The target is an ester cyclase from Actinomycetes, possibly a single domain of it.

Target sequence: MNNRARAAALAVFDAINTGELSGLDDLVTEDFVDHGSPFPLPPGPAGYRQVLTFVHHVLGIRYTIDDIFDTDDRVVVRATATGVGVDTIHGPGTEGKSYQMTTVHIYRTEGSLLAEHWGVRDELGARIQLGSLPAPDPGAFANAPQGA

Starting binder sequence: MSLLEELKERALEEARRQVRDQPDYVLAKIFAPVELGDGTVFFVVNFRRKDGDAFDFRFVNVTYDDEGRIQ

Predicted complex (target, then binder):
Amino acid sequence: MNNRARAAALAVFDAINTGELSGLDDLVTEDFVDHGSPFPLPPGPAGYRQVLTFVHHVLGIRYTIDDIFDTDDRVVVRATATGVGVDTIHGPGTEGKSYQMTTVHIYRTEGSLLAEHWGVRDELGARIQLGSLPAPDPGAFANAPQGA
Amino acid sequence: MSLLEELKERALEEARRQVRDQPDYVLAKIFAPVELGDGTVFFVVNFRRKDGDAFDFRFVNVTYDDEGRIQ
């Protein structure tokens, strides 16, 4: 159990929700790596601040933490994200529409600090809600081809 | 040109430099700037392919000094 690293993860999510990201230097290691970024980032708090600024200000994402637990060297967060569609990101017709998705976040820890992040997001569900992908047709799964 | 317009122009310059090996990219949007403190402004620049729906982003920080000079 690592209560200080768990507290660091809670502080990151609060920083994302408020957009007050200046304190990241105290929460993540200097060589911090975010595997969830769609683009290369500088290591450490500088890179994490860039992607979290994008998450907060561009995507309008806000988290509600649904579950959090930790081990000696991991913190796991399950959170519901609410966000706002951006047509140049999510596709035509999505601008300004709300969506909600389940997310899971895994941090590797080094002492009291967060050292690595993996994030998984229900992006398919979000795009269905935004109308940029059709909802699955249950009948389509019943007719799966046999050539496999 | 206002400081904001100069900051945006510098951010676009840098973002285009970052994607210069992607000749099919065209500018889709530049999002509203975010002040990070100490004269640093964060931009998100959104590109798309000119014949497709793919979207890509670049993050750019632009710094200016107490006299408004872009660094």

All structures and effects on binding described here are computed predictions, not measurements.

Problem: The first variant has threonine in place of both Asp56 and Asn61 of the binder. Asp56 makes no steady contact, and Asn61 only grazes the target's Gln50. Is the pair tolerated without loss of predicted affinity?

Solution: Yes, and predicted affinity even improves, making this the current lead. The contacts are unchanged and do not explain the gain. Both positions lie on a strand, which threonine generally suits, but neither replacement can be credited alone.

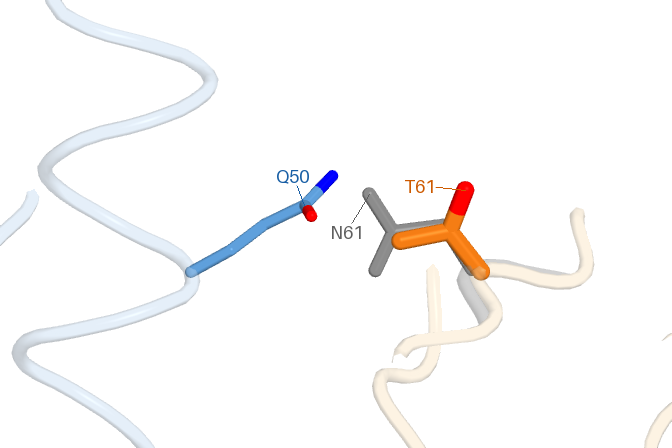
Threonine (orange, new) in place of Asn61 (gray, old), beside the target's Gln50 (blue). The close-ups each come from a single predicted structure, whose polar contacts are dashed; only those that persist from model to model count as bonds in the text.

Problem: The binder's Val34, on the second strand, rests against the target's Thr53 and His57. Is a variant with arginine in its place predicted to be the better binder?

Solution: No, it is predicted comparable, and the current lead stays. Arginine keeps both contacts and hydrogen-bonds to His57, while the binder's Leu36 reaches the target's Arg49. The cost of ordering a long side chain may offset these additions.

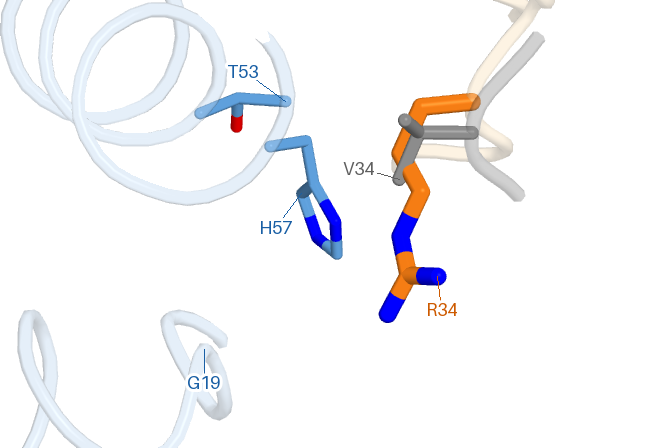
Arginine in place of Val34, with the target's Gly19, Thr53 and His57.

Problem: The binder's Asn46, on the third strand, lies against the target's Thr88 and hydrogen-bonds to it. With leucine in its place, does predicted binding go down?

Solution: No, it stays level, and Asn46 remains. Leucine still touches Thr88 but cannot form the bond. A new contact between the binder's Phe31 and the target's Ile89 may compensate.

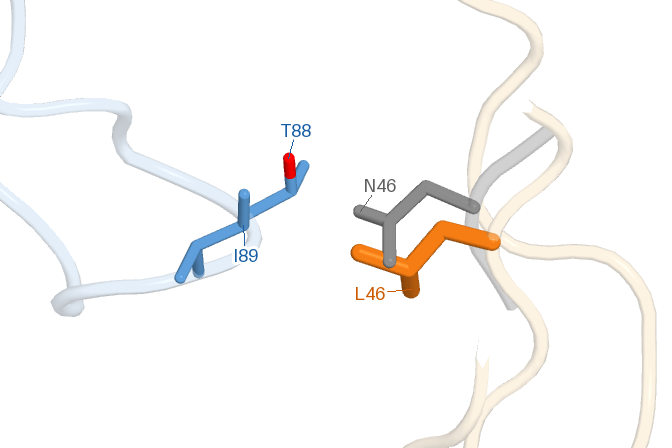
Leucine in place of Asn46, with the target's Thr88 and Ile89.

Problem: The binder's Arg48, on the same strand, just brushes the target's Asp87 and Thr88. Is threonine in its place tolerated without loss of predicted affinity?

Solution: Yes, predicted affinity is about unchanged, and the current lead stands. Threonine settles against Thr88 and the binder shifts, gaining contacts with the target's Phe39, Phe54 and Ile89 while losing others with Thr53, His57 and Val58. The trade appears even.

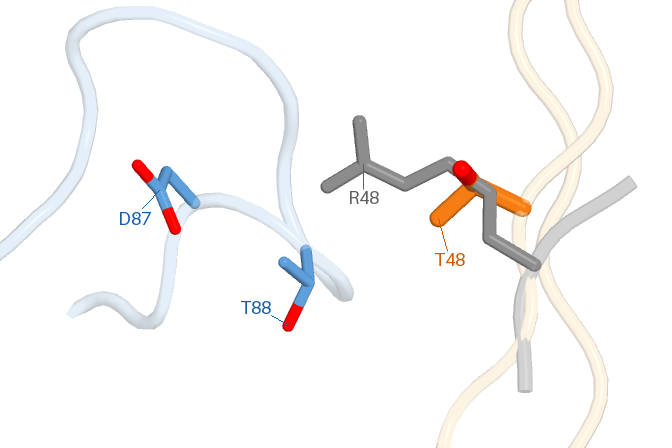
Threonine in place of Arg48, with the target's Asp87 and Thr88.

Problem: This variant has leucine in place of Phe31 and aspartate in place of Arg48. Phe31, in a binder loop, covers the target's Val58 and Val86, while Arg48 skims Asp87 and Thr88. Is it predicted to be the better binder?

Solution: No, it is predicted far worse and is dropped. No reliable bound arrangement emerges. Losing the ring or putting a negative charge near Asp87 could each be responsible.

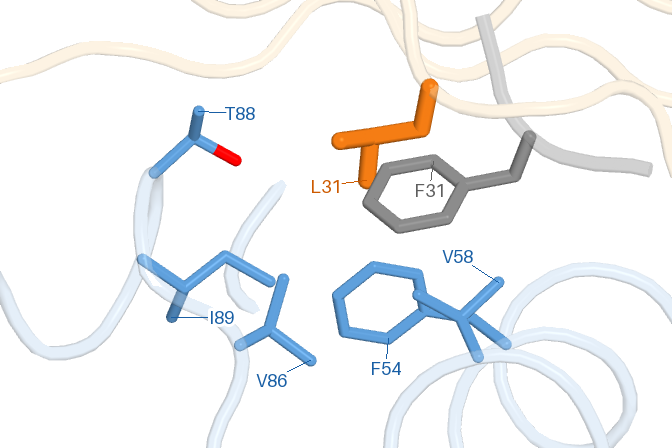
Leucine in place of Phe31, with the target's Phe54, Val58, Val86, Thr88 and Ile89.

Problem: The binder's Phe55, on the fourth strand, leans on the target's Ile89. With glutamine in its place, does predicted binding go down?

Solution: Yes, it falls sharply, so Phe55 stays. The variant cannot be placed on the target with confidence. A polar amide is probably a poor substitute for a ring against this hydrophobic side chain.

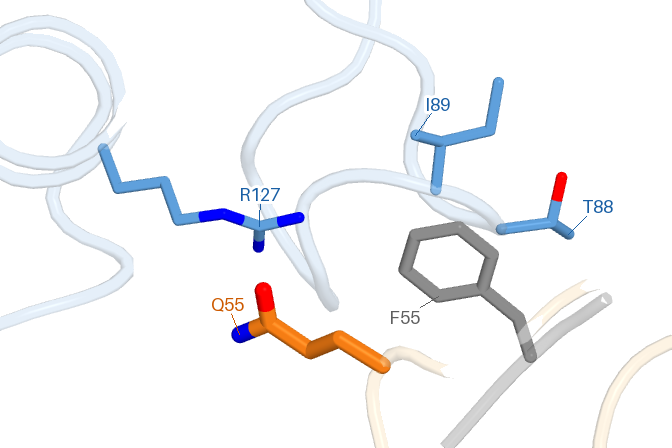
Glutamine in place of Phe55, overlaid on the earlier design's pose, with the target's Thr88, Ile89 and Arg127.

Problem: The binder's Asn46 touches and hydrogen-bonds to the target's Thr88. Is glutamine in its place tolerated without loss of predicted affinity?

Solution: Yes, and predicted affinity even improves, so this becomes the current lead. Glutamine keeps those interactions and adds a hydrogen bond to the Thr88 backbone, while the binder's Arg58 meets the target's Pro40. One extra methylene probably lets the amide reach a partner that asparagine misses and leucine cannot bond to.

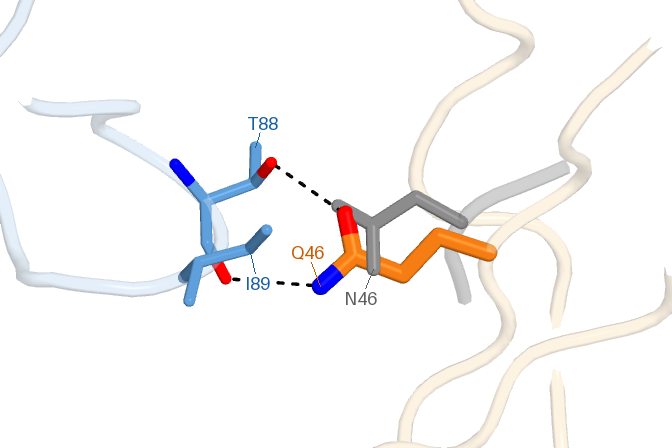
Glutamine in place of Asn46, with the target's Thr88 and Ile89.

Problem: The binder's Thr56 now lightly touches the target's Phe39. Is a variant with the original aspartate in its place predicted to be the better binder?

Solution: No, it is predicted far worse, and Thr56 is kept. Aspartate only grazes the target's Pro38 and Phe39, so contacts explain little. It may suit the strand poorly, or its charge may be costly beside a nonpolar loop. This suggests that Thr56 contributed to the first variant's gain.

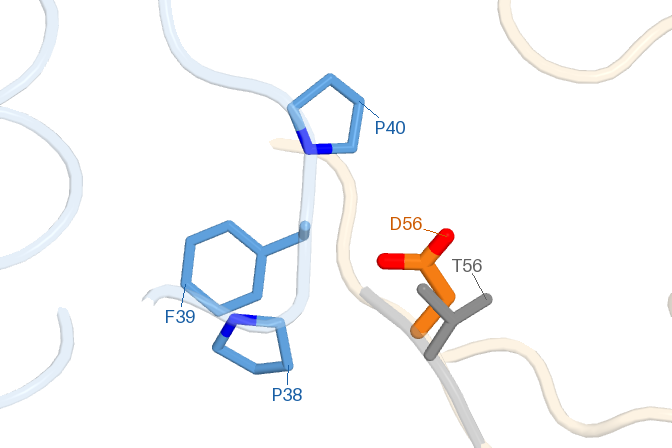
Aspartate in place of Thr56, with the target's Pro38, Phe39 and Pro40.

Problem: This variant has lysine in place of Arg16, a binder helix residue with no steady target contact, and alanine in place of Val34, which touches the target's His57. Does predicted binding go down?

Solution: Yes, steeply, and neither replacement is kept. Alanine still meets His57, the nearby binder backbone hydrogen-bonds to it, and the binder's Lys29 forms a salt bridge with the target's Glu95. However, the fourth strand loses contacts with the target's Pro40, Leu41 and Val51. That packing may matter more than the polar gains, though the responsible replacement is unknown.

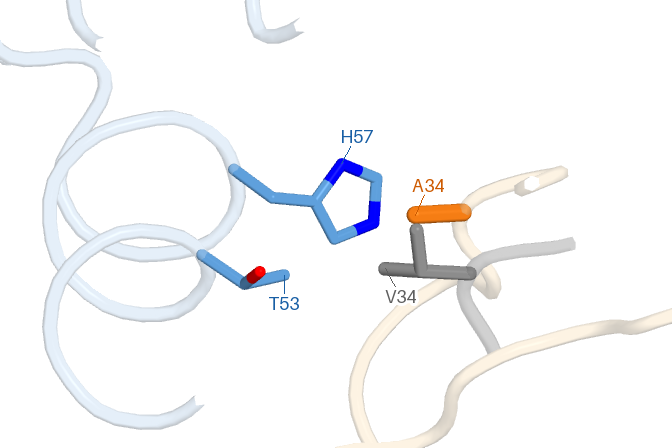
Alanine in place of Val34, with the target's Thr53 and His57.

Problem: Ala32, in a binder loop, has no steady contact with the target. Is aspartate in its place tolerated without loss of predicted affinity?

Solution: Yes, predicted affinity is about unchanged, and the current lead stays. Aspartate finds no partner either, so its charge probably sits in solvent.

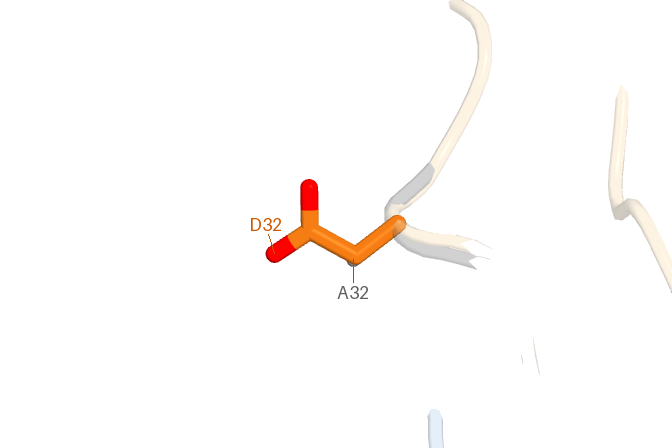
Aspartate in place of Ala32, with no target residue near enough to draw.

Problem: This variant has asparagine in place of Lys29, on the binder's first strand, and histidine in place of Phe55. The old residues touch the target's Thr88 and Ile89, respectively. Is it predicted to be the better binder?

Solution: No, it is predicted worse and is set aside. Asparagine hydrogen-bonds to Thr88, histidine leaves Ile89 to bond with the target's Arg127, and the binder shifts, exchanging several packing contacts. As with glutamine, polarity at position 55 may be the cause, but the two replacements are not separated.

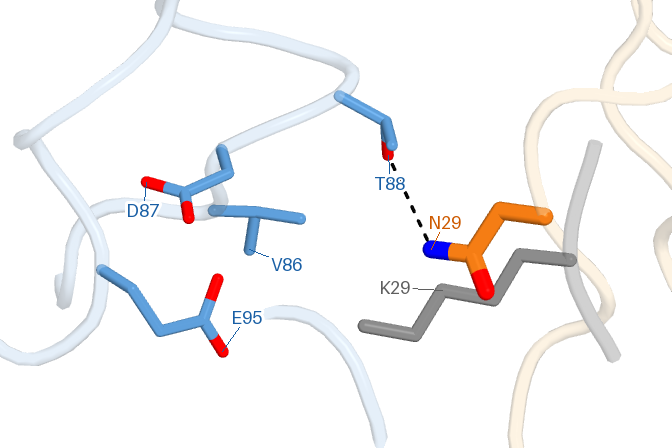
Asparagine in place of Lys29, with the target's Val86, Asp87, Thr88 and Glu95.

Problem: The binder's Val44, on the third strand, presses against the target's Phe54 and Val58. With alanine in its place, does predicted binding go down?

Solution: No, it goes up instead, and this variant is the new current lead. Alanine touches only Phe54, and the binder's Lys29 leaves the target's Thr88, but the binder's Phe42 now reaches Phe54 too. The smaller side chain probably makes room for the two rings to meet.

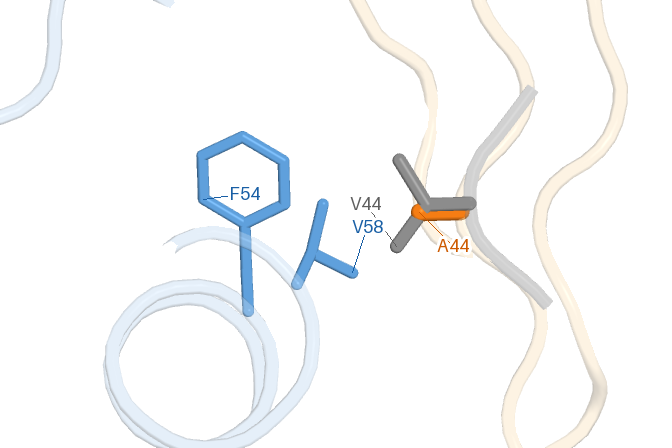
Alanine in place of Val44, with the target's Phe54 and Val58.

Problem: This variant has leucine in place of Tyr25 and valine in place of Phe57, both on binder strands. Tyr25 has no steady contact, while Phe57 sits against the target's Phe39, Phe54 and Ile89. Is the pair tolerated without loss of predicted affinity?

Solution: Yes, predicted affinity is about unchanged, and the current lead holds. Leucine makes no steady contact, and valine keeps both phenylalanines but loses Ile89. The binder's Phe31 picks up Phe54 and Ile89, perhaps compensating.

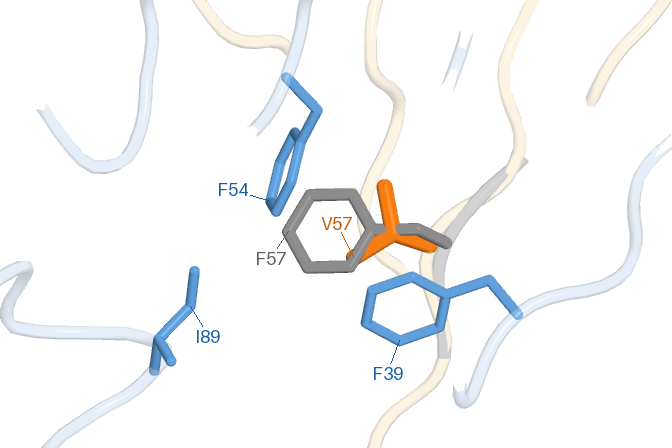
Valine in place of Phe57, with the target's Phe39, Phe54 and Ile89.

Problem: This variant has methionine in place of the binder's Phe42 and serine in place of its Phe59. Both strand residues touch the target's Gln50 and Phe54; Phe42 also meets Thr53, and Phe59 meets Phe39, Leu41 and Val51. Is it predicted to be the better binder?

Solution: No, it is predicted far worse and is discarded. Both positions lose Phe54, and serine also loses Leu41 and Val51. Its new hydrogen bond to Gln50 seemingly cannot repay the combined loss of hydrophobic packing.

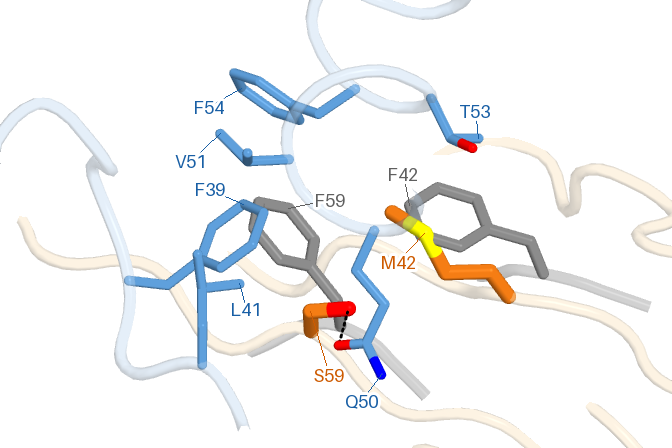
Serine in place of Phe59 and methionine in place of Phe42, with the target's Phe39, Leu41, Gln50, Val51, Thr53 and Phe54.

Problem: The binder's Phe42 spans the target's Gln50, Thr53 and Phe54. With histidine in its place, does predicted binding go down?

Solution: Yes, by a large margin, so Phe42 remains. No dependable complex is predicted. A smaller, polar ring probably cannot cover this stretch of helix as phenylalanine does.

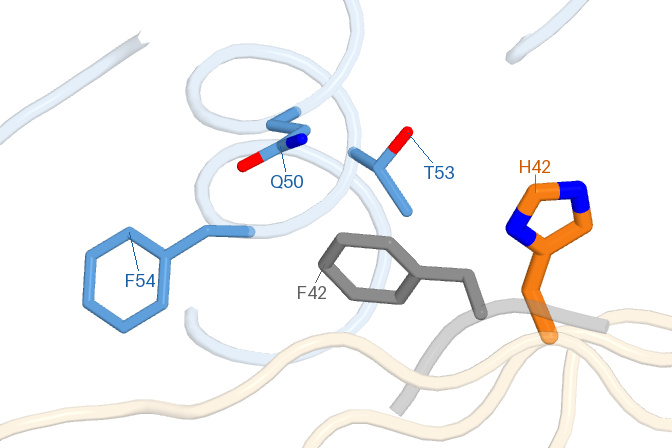
Histidine in place of Phe42, with the target's Gln50, Thr53 and Phe54.

Problem: The binder's Phe57 contacts the target's Phe39, Phe54 and Ile89. Is asparagine in its place tolerated without loss of predicted affinity?

Solution: No, much predicted affinity is lost, and Phe57 stays. Asparagine touches the same two target rings that valine did in the comparable variant, so burying a polar amide is a likelier cause than size alone.

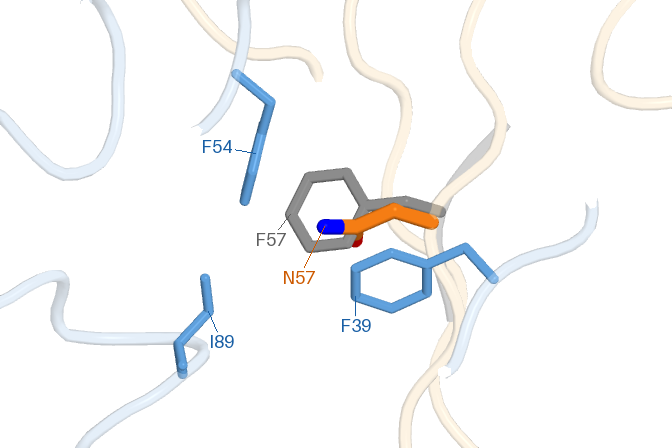
Asparagine in place of Phe57, with the target's Phe39, Phe54 and Ile89.

Problem: This variant has threonine in place of the binder's Val34, which touches the target's His57, and tryptophan in place of Phe57, which touches the target's Phe39, Phe54 and Ile89. Is it predicted to be the better binder?

Solution: No, it is predicted far worse and is not kept. Threonine only skims the target's Thr53 and His57, while tryptophan keeps all the old partners and adds Val58. Looser packing at 34 or crowding at 57 could be responsible.

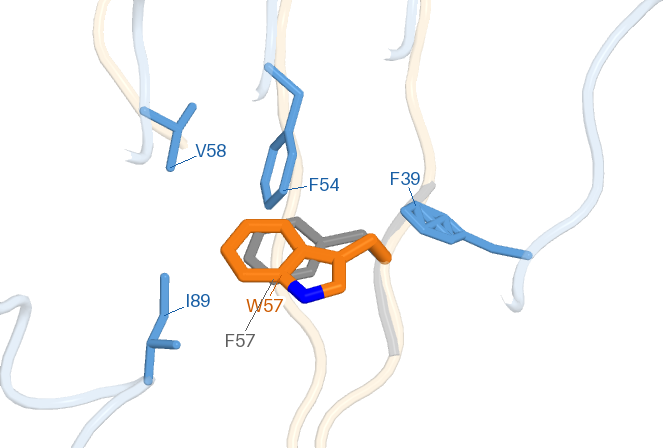
Tryptophan in place of Phe57, with the target's Phe39, Phe54, Val58 and Ile89.

Problem: Asp53, in a binder loop, makes no lasting target contact. With serine in its place, does predicted binding go down?

Solution: No, it stays level, and the current lead is unchanged. Serine makes no steady contact either, so the charge here seems unimportant.

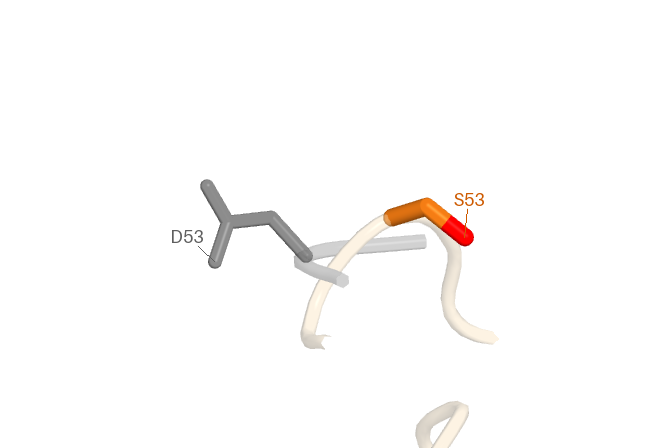
Serine in place of Asp53, with no target residue close enough to show.

Problem: Glu67, another binder loop residue, has no steady partner on the target. Is aspartate in its place tolerated without loss of predicted affinity?

Solution: Yes, predicted affinity is about unchanged, and Glu67 stays. The shorter side chain keeps the charge and likewise finds no partner.

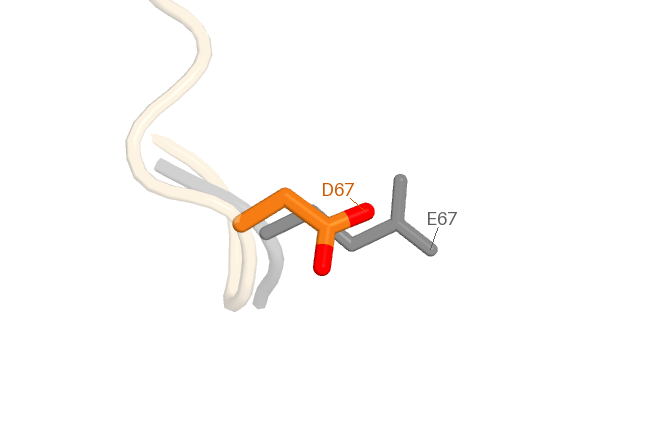
Aspartate in place of Glu67, with no target residue within drawing range.

The best design overall carries Ala44, Gln46, Thr56 and Thr61. Its interface is modelled with confidence, and it is predicted to bind far better than the starting design.

Final binder sequence: MSLLEELKERALEEARRQVRDQPDYVLAKIFAPVELGDGTVFFAVQFRRKDGDAFTFRFVTVTYDDEGRIQ

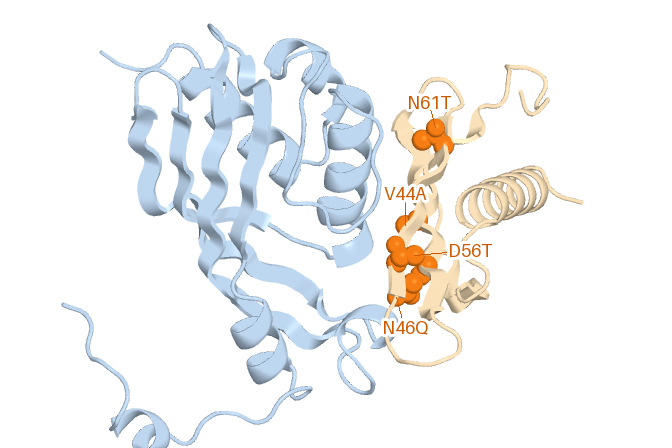
The final complex, with the target pale blue, the binder pale orange and side chains that differ from the start as orange spheres.

The predictions favor a hydrophobic sheet laid over the target's Phe39, Phe54 and Ile89. On the binder, they favor phenylalanine at 42 against the target's Gln50, Thr53 and Phe54, at 55 against Phe39 and Ile89, and at 57 between all three hydrophobic residues, although valine there is tolerated in one paired variant. The binder's Phe59, reaching the target's Leu41 and Val51, and Phe31, covering Val58 and Val86, also look worth keeping, though neither is replaced alone.

Around these rings, the predictions favor a small alanine at binder position 44, glutamine at 46 to hydrogen-bond with the target's Thr88, and threonine over aspartate at 56. Valine or arginine serves at 34, against the target's His57. They disfavor polar side chains at binder positions 42, 55 and 57, and trading hydrophobic packing for hydrogen bonds. Replacements at loop positions 32, 53 and 67 make little predicted difference.